Designing a nanobody against a PH domain-containing protein

The target, a PH domain-containing protein from Thermococcaceae: MASDVRAIELMLKTDEEARRSVSEWIVQLARKIHEKPEDIVWFFEMKRLMREVERLATTVTDEELEKWERELEEEHVGIDYNLEELMKIGERSFKKFKRIEVKLRELGVV

The starting nanobody: DVQLQASGGGSVQAGGSLRLSCVASQNILGIISLGWYRQVPGSQRERVALILFGVPTYAGSVEGRFTISRDNAKNSIYLQMNNLKPEDSAVYYCRAGRARGYWGQGTQVTVSS

A model of the two together, with the target as the first chain:
């Protein structure tokens, strides 16, 4: 099911009838686990993104990681971000993701 | 500069558990890369676990057995190690990445058969 996020995305872009069927499946799934349909879509998008981060994190060398860290820090030096607020948003997103993941795993969907 | 102090190492029999702690001298809330590494004498340091952009990742050899976490209020990073094996014996280091990597002092983990 998690590997189907890209396939679902492509189907939605290239086939109107398939898009309608996928939307109905998501709505039914959302009802079963008491979540919003848009949160189910978001969950699969985030799962795909997290898999990409995991792949990168497992293959990146320490030198490459330090280079990324340096470039990211330089990018943020001229930008007035509230880093505490950004981290709180990330923590809430992770909790929401894990909540949905548990429910979908109980259904055998993931 | 971020100073890191690792602790929680020790000796344990195979199958046992340990929890490593790493306390930072500064607020870690804005640090996006936090990890644990280990090193056996004569070998290169090995990445064991990494929280990158909030996503925890693990080396294949420890996945399912180790859990990395953070506690921003305590400026601390943890490594929960379950079902330990003799091959997990090493000096463990915590790392915090900002413009560069900052390393803690090592804490020894010894797992006996």
């Amino acid at each position: 099911m998690a590997s189907d996020v890209r396939a679902i995305e492509l189907m939605l872009k290239t086939d109107e009838e398939a898009r309608r069927s996928v939307s109905e499946w998501i709505v039914q799934l959302a009802r079963k686990i008491h979540e919003k349909p848009e949160d189910i879509v978001w969950f699969f998008e985030m799962k795909r993104l997290m898999r990409e981060v995991e792949r990168l994190a497992t293959t990146v060398t320490d030198e490459e990681l330090e280079k990324w860290e340096r470039e990211l820090e330089e990018e943020h030096v001229g930008i007035d971000y509230n880093l505490e607020e950004l981290m709180k948003i990330g923590e809430r997103s992770f909790k929401k993701f894990k909540r949905i993941e548990v429910k979908l795993r109980e259904l055998g969907v993931v | 500069d971020v100073q890191l102090q690792a602790s929680g190492g020790g000796s344990v029999q195979a199958g046992g558990s340990l929890r490593l702690s790493c306390v930072a001298s500064q607020n870690i809330l804005g640090i996006i890369s936090l990890g644990w590494y280990r090193q056996v004498p004569g070998s290169q340091r090995e990445r064991v676990a990494l929280i990158l952009f909030g996503v925890p990742t693990y080396a294949g050899s420890v996945e399912g057995r180790f859990t990395i976490s953070r506690d921003n209020a305590k400026n601390s990073i943890y490594l929960q190690m379950n079902n330990l094996k003799p091959e997990d014996s090493a000096v463990y280091y915590c790392r915090a990445g900002r413009a560069r990597g900052y390393w803690g002092q090592g804490t020894q983990v010894t797992v006996s058969s």

The site is largely helical, mixing acidic target residues such as Asp62, Glu66 and Glu69 with hydrophobic ones such as Leu65, Leu72, Met87 and Phe94. Numbering runs sequentially along each chain, not by an antibody scheme. All structures and outcomes here come from computation, not from an assay. Each mutant is made from, and compared with, the best nanobody so far: the working design.

1. Problem: Should I prioritize proline 56 to glycine with arginine 98 to histidine? The proline rests on target Phe94; the arginine grazes target Glu69 and Glu73. Solution: No particular reason; predicted binding is about the same, so the working design stays. The histidine meets target Asp62 and Leu65, and its backbone hydrogen-bonds to Glu69. Losses, including the Phe94 contact, may offset these gains.

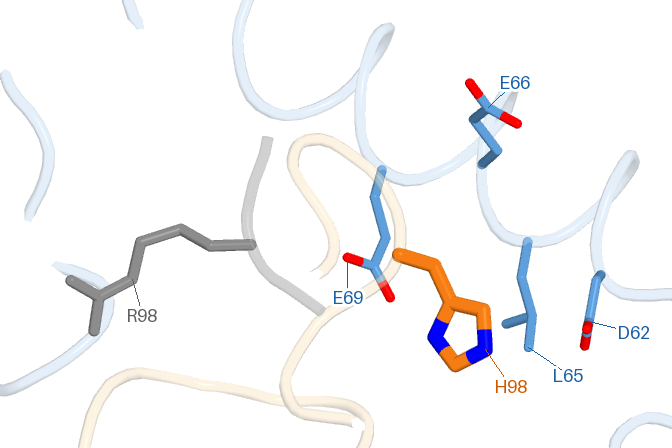
Arginine 98 (gray) to histidine (orange), with the old binder laid onto the new pose and target Asp62, Leu65 and Glu69 in blue. Only one of the repeated predictions is pictured each time, with dashes for its possible hydrogen bonds; the text counts only contacts that most of the models share.

2. Problem: Which way would predicted binding move with leucine 52 to alanine, threonine 57 to histidine and arginine 95 to asparagine? The leucine touches target Trp68, the threonine Glu54 and Ala57, and the arginine forms salt bridges with Glu66 and Glu69. Solution: Sharply downward, most likely. No reliable complex emerges; lost packing and charge pairing are both plausible causes.

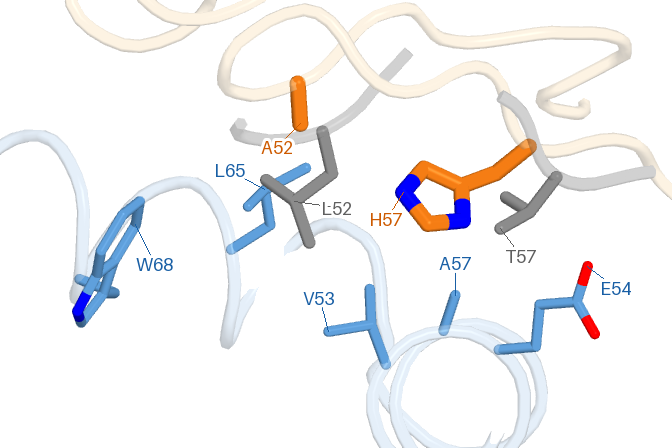
Threonine 57 to histidine and leucine 52 to alanine, beside target Glu54, Ala57 and Trp68.

3. Problem: Do phenylalanine 53 to leucine, proline 56 to phenylalanine and glycine 97 to lysine compromise recognition? The originals touch target Leu72, Phe94 and, faintly, Glu69, respectively. Solution: Yes, predicted recognition suffers badly. The binder's placement is uncertain, and no single mutation can be blamed.

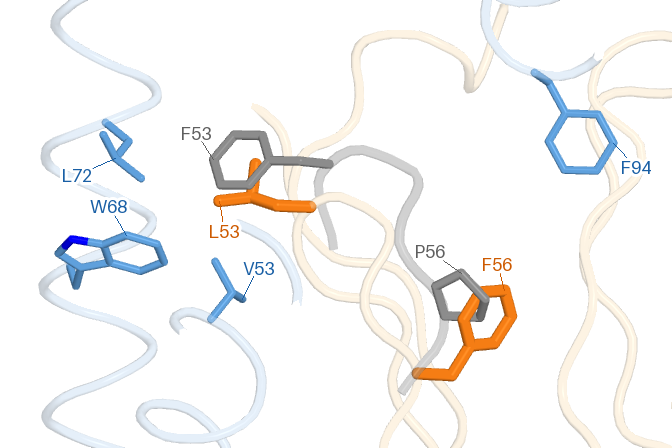
Phenylalanine 53 to leucine and proline 56 to phenylalanine, near target Leu72 and Phe94.

4. Problem: How do isoleucine 32 to valine, arginine 95 to methionine and arginine 100 to valine affect the bound state? The isoleucine contacts target Leu72, the first arginine pairs with Glu66 and Glu69, and the second brushes Glu69. Solution: It is predicted to be destabilised, with no dependable structure. Removing positive charges beside an acidic surface may contribute.

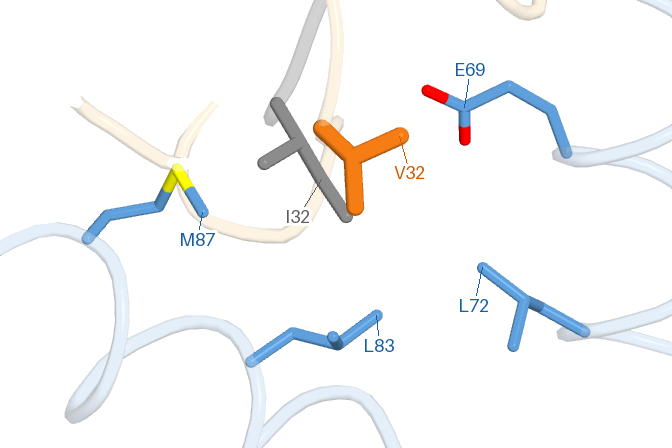
Isoleucine 32 to valine, near target Leu72 and Met87.

5. Problem: Are serine 33 to valine and threonine 57 to lysine worth prioritizing? The serine hydrogen-bonds to target Glu69; the threonine lies against target Glu54 and Ala57. Solution: No; predicted binding falls. Without a trustworthy pose, the cause stays open, though lysine may be too long here.

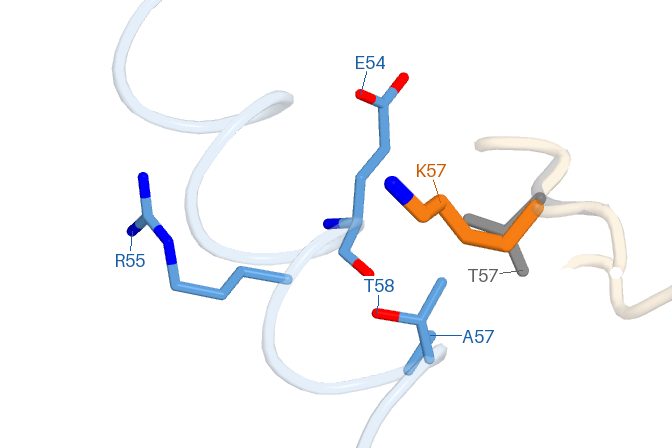
Threonine 57 to lysine, laid onto the earlier design's pose beside target Glu54 and Ala57.

6. Problem: Where would serine 33 to proline, replacing that hydrogen-bond partner of target Glu69, send predicted binding? Solution: Downward, most likely, and the pose is uncertain. Proline restricts the backbone and lacks an amide hydrogen, so it may distort this end of CDR1, the first binding loop.

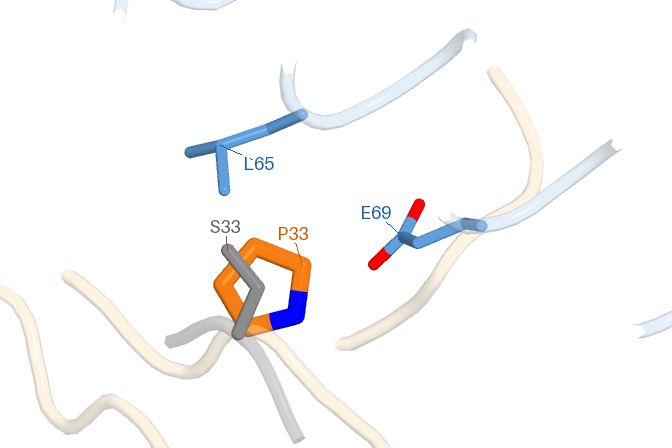
Serine 33 to proline, beside target Leu65 and Glu69.

7. Problem: Does serine 33 to phenylalanine, at the same contact with target Glu69, compromise recognition? Solution: No, predicted recognition is essentially unaffected, and the working design keeps serine. The ring lies against target Leu65 and Glu66, while binder Arg98 gains a salt bridge to target Glu73. These may compensate for the missing hydrogen bond.

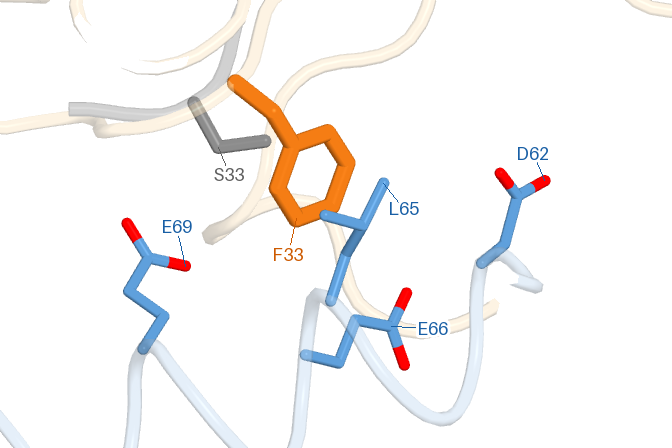
Serine 33 to phenylalanine, with target Leu65, Glu66 and Glu69.

8. Problem: What do leucine 29 to histidine and proline 56 to isoleucine do to the bound state? The leucine sits against target Glu84 and Met87, the proline against Phe94. Solution: They are predicted to destabilise it. No clear pose results, but polar histidine may suit the methionine less than leucine does.

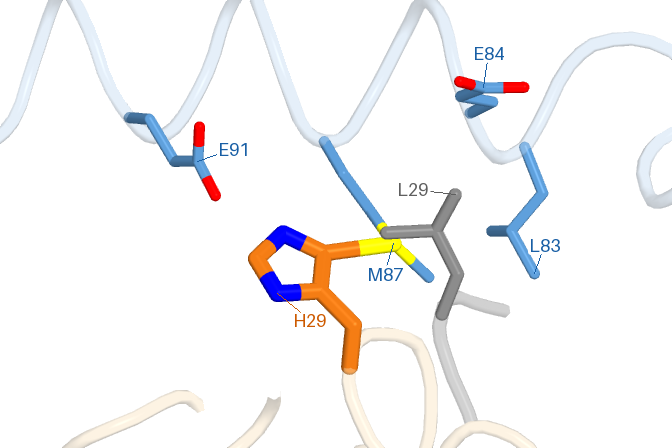
Leucine 29 to histidine, near target Glu84 and Met87.

9. Problem: Should I prioritize leucine 29 to threonine, serine 33 to aspartate and arginine 100 to tyrosine? The leucine contacts target Glu84 and Met87; the serine bonds to target Glu69, which the arginine skims. Solution: No; binding is expected to fall. The geometry is unresolved, though a more negative binder could be repelled by these glutamates.

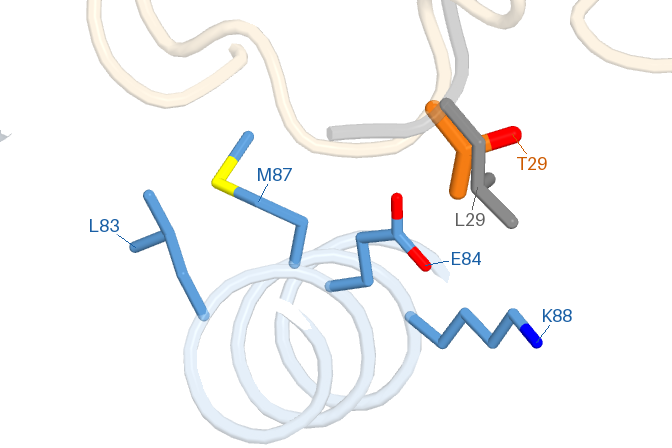
Leucine 29 to threonine, near target Glu84, Met87 and Lys88.

10. Problem: If the working design acquires leucine 50 to valine, at a contact with target Leu65, where does predicted binding go? Solution: Probably down. No convincing pose remains; valine may be too short to reach its hydrophobic partner.

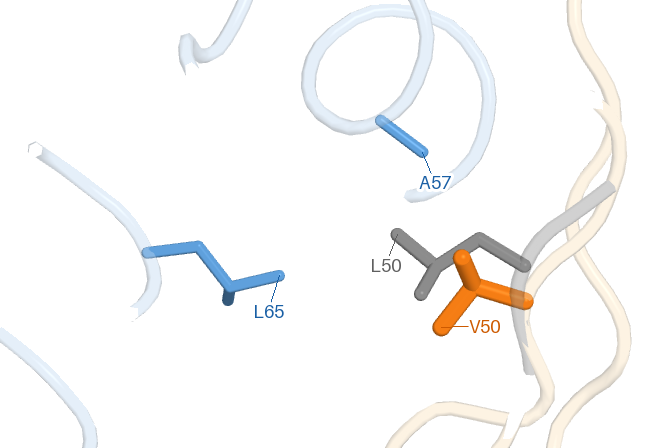
Leucine 50 to valine, beside target Ala57 and Leu65.

11. Problem: Do leucine 50 to isoleucine and leucine 52 to arginine compromise recognition? These leucines touch target Leu65 and Trp68, respectively. Solution: Yes, predicted recognition is severely compromised, with no reliable placement. A charge in a hydrophobic patch could be responsible, as could altered branching at binder position 50.

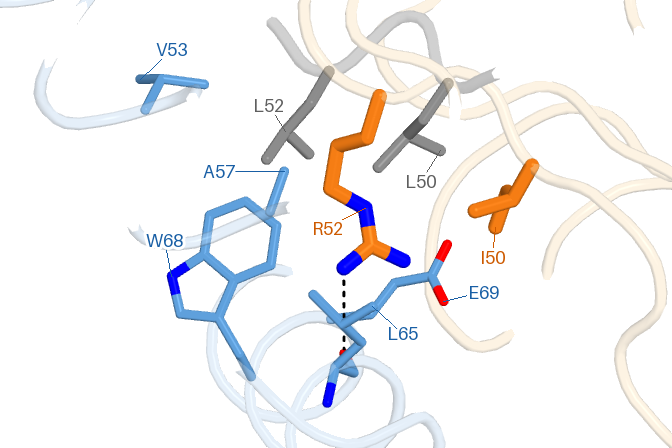
Leucine 52 to arginine and leucine 50 to isoleucine, near target Leu65 and Trp68.

12. Problem: How does the bound state respond to threonine 57 to valine and glycine 97 to methionine? The threonine meets target Glu54 and Ala57; the glycine scarcely reaches Glu69. Solution: It is predicted to weaken, and its structure is uncertain. Either the lost hydroxyl or new bulk in CDR3 might be the cause.

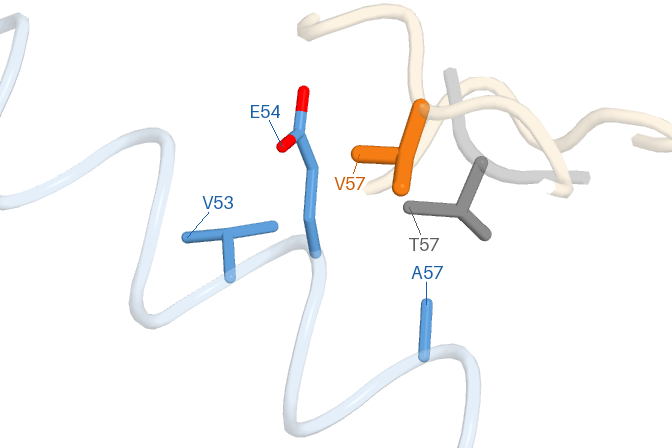
Threonine 57 to valine, with target Val53, Glu54 and Ala57.

13. Problem: Does arginine 98 to threonine deserve priority? The arginine only brushes target Glu69 and Glu73. Solution: No; predicted binding falls, leaving no dependable pose. The contacts do not explain this, and charge alone is doubtful, since histidine is tolerated in mutant 1.

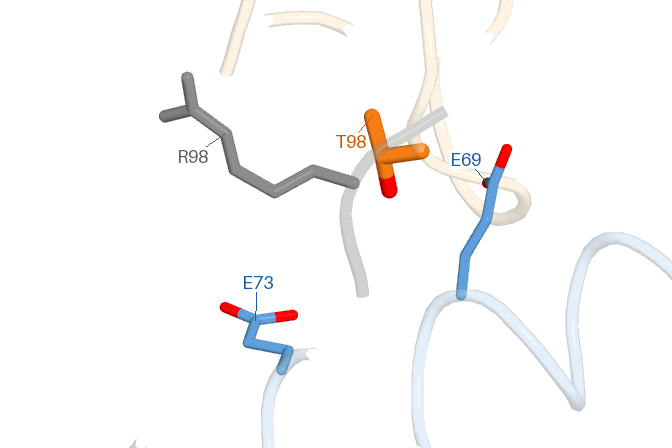
Arginine 98 to threonine, near target Glu69 and Glu73.

14. Problem: Which way would leucine 52 to tryptophan and glycine 54 to valine move predicted binding? The leucine contacts target Trp68; the glycine grazes Phe94. Solution: Strongly upward, most likely, and this becomes the working design. The tryptophan rests on target Leu65 and Trp68, and the valine on Gly90, Glu91 and Phe94. Binder Phe53 now reaches target Leu86, Met87 and Gly90. Broader hydrophobic packing by CDR2 probably helps, though neither mutation is tested alone.

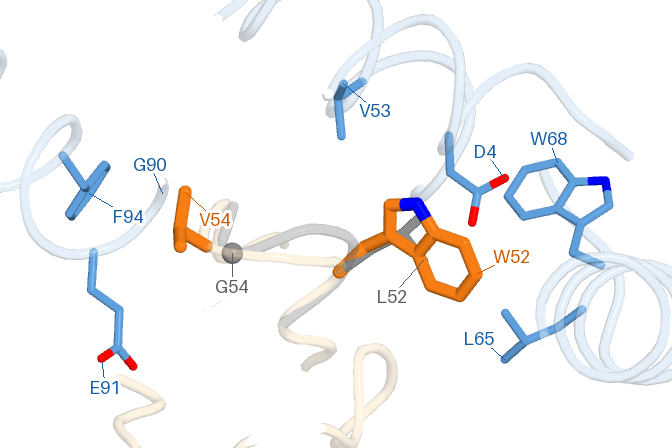
Leucine 52 to tryptophan and glycine 54 to valine, with target Leu65, Trp68, Gly90 and Phe94.

15. Problem: Does phenylalanine 53 to tryptophan compromise recognition? The phenylalanine lies against target Leu86, Met87 and Gly90. Solution: No, predicted recognition improves, and the mutation is carried forward. The tryptophan keeps target Gly90, reaches Met46 and Leu49, and hydrogen-bonds to the backbone of Leu86. Its larger ring likely fills the space better, while offering an NH donor that phenylalanine lacks.

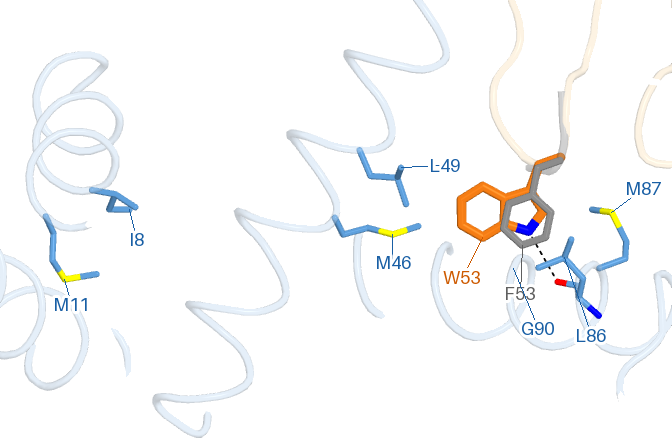
Phenylalanine 53 to tryptophan, among target Met46, Leu49, Leu86 and Gly90.

16. Problem: What is the impact of alanine 99 to glycine on the bound state? The alanine touches target Glu73. Solution: The modelled bound state is about as stable, so the working design stays. Glycine only skims target Glu69, Arg70 and Glu73, suggesting that the methyl group contributes little.

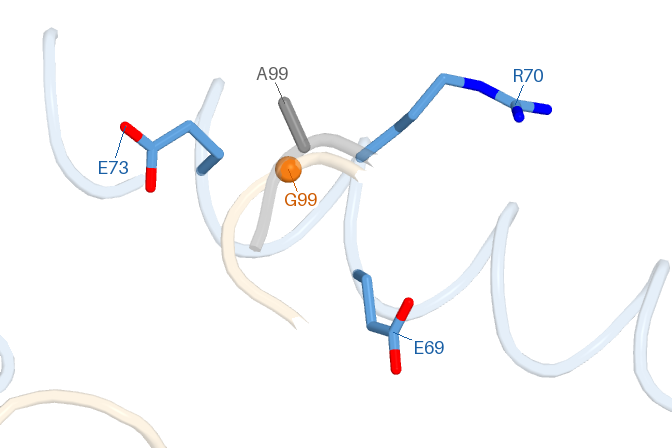
Alanine 99 to glycine, near target Glu69, Arg70 and Glu73.

17. Problem: Should I prioritize isoleucine 32 to leucine, tryptophan 52 to leucine and threonine 57 to alanine? The isoleucine contacts target Leu72 and Met87; the tryptophan spans Val53, Leu65, Trp68, Glu69 and Leu72; the threonine meets Glu54 and Ala57. Solution: Yes; predicted binding rises, and all three enter the working design. Binder Leu32 keeps the same partners, while binder Leu52 and Ala57 both touch the target's Ala57. Smaller side chains may let CDR2 settle more comfortably, but the contacts do not clearly explain the gain.

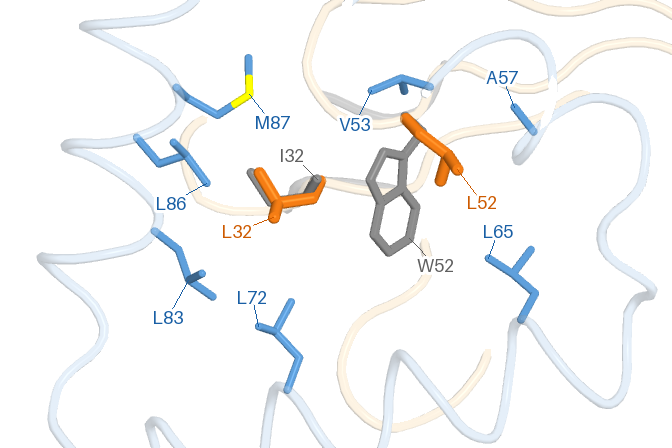
Tryptophan 52 to leucine and isoleucine 32 to leucine, with target Ala57, Leu72 and Met87.

18. Problem: Where would serine 33 to threonine take predicted binding? The serine still hydrogen-bonds to target Glu69. Solution: Probably nowhere; it stays flat, and serine is retained. Threonine preserves the bond and adds contacts with target Leu65 and Trp68, apparently to little benefit.

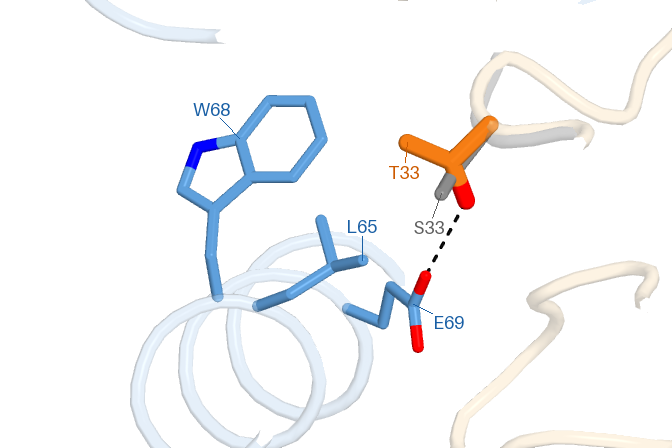
Serine 33 to threonine, beside target Leu65, Trp68 and Glu69.

The best design overall is mutant 17, predicted to bind far better than the start. It carries isoleucine 32 to leucine, phenylalanine 53 to tryptophan, glycine 54 to valine and threonine 57 to alanine.

Its sequence: DVQLQASGGGSVQAGGSLRLSCVASQNILGILSLGWYRQVPGSQRERVALILWVVPAYAGSVEGRFTISRDNAKNSIYLQMNNLKPEDSAVYYCRAGRARGYWGQGTQVTVSS

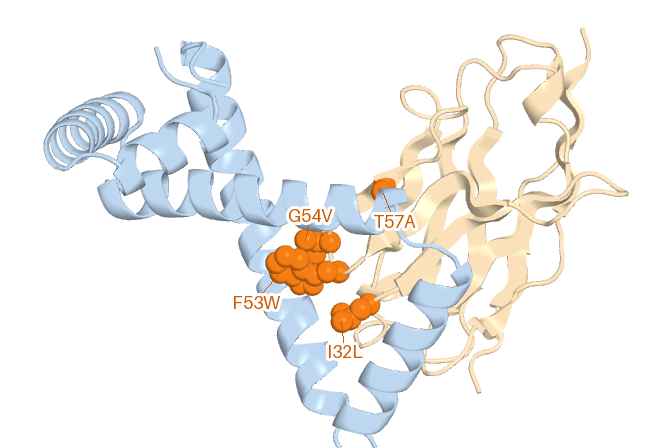
The final complex, with the target pale blue, the binder pale orange and side chains that differ from the start as orange spheres.

What does this target want? The predictions favor a hydrophobic CDR2. Binder Trp53, the only mutation that helps when tested alone, reaches target Met46 and Leu49 and bonds to the Leu86 backbone. Binder Val54 covers target Gly90 and Phe94, and binder Val55 meets target Met50 and Val53. Leucine suits binder position 50, leucine or tryptophan fits 52, and a small alanine fits 57. In CDR1, binder Leu29 and Leu32 both lie against target Met87.

Around this core, the predictions favor polar and positive partners for the target's acids. Binder Tyr37 and Arg47 engage target Asp62, binder Ser33 and Arg95 engage target Glu69, and binder Arg98 pairs with target Asp80. Binder position 33 also tolerates threonine or phenylalanine, and 99 accepts glycine.

In the binder, the predictions argue against proline at 33, valine at 50 and threonine at 98. They also caution against polar residues at 29, alanine or arginine at 52, bulky residues at 57 and losing Arg95, although that evidence comes only from combined mutations.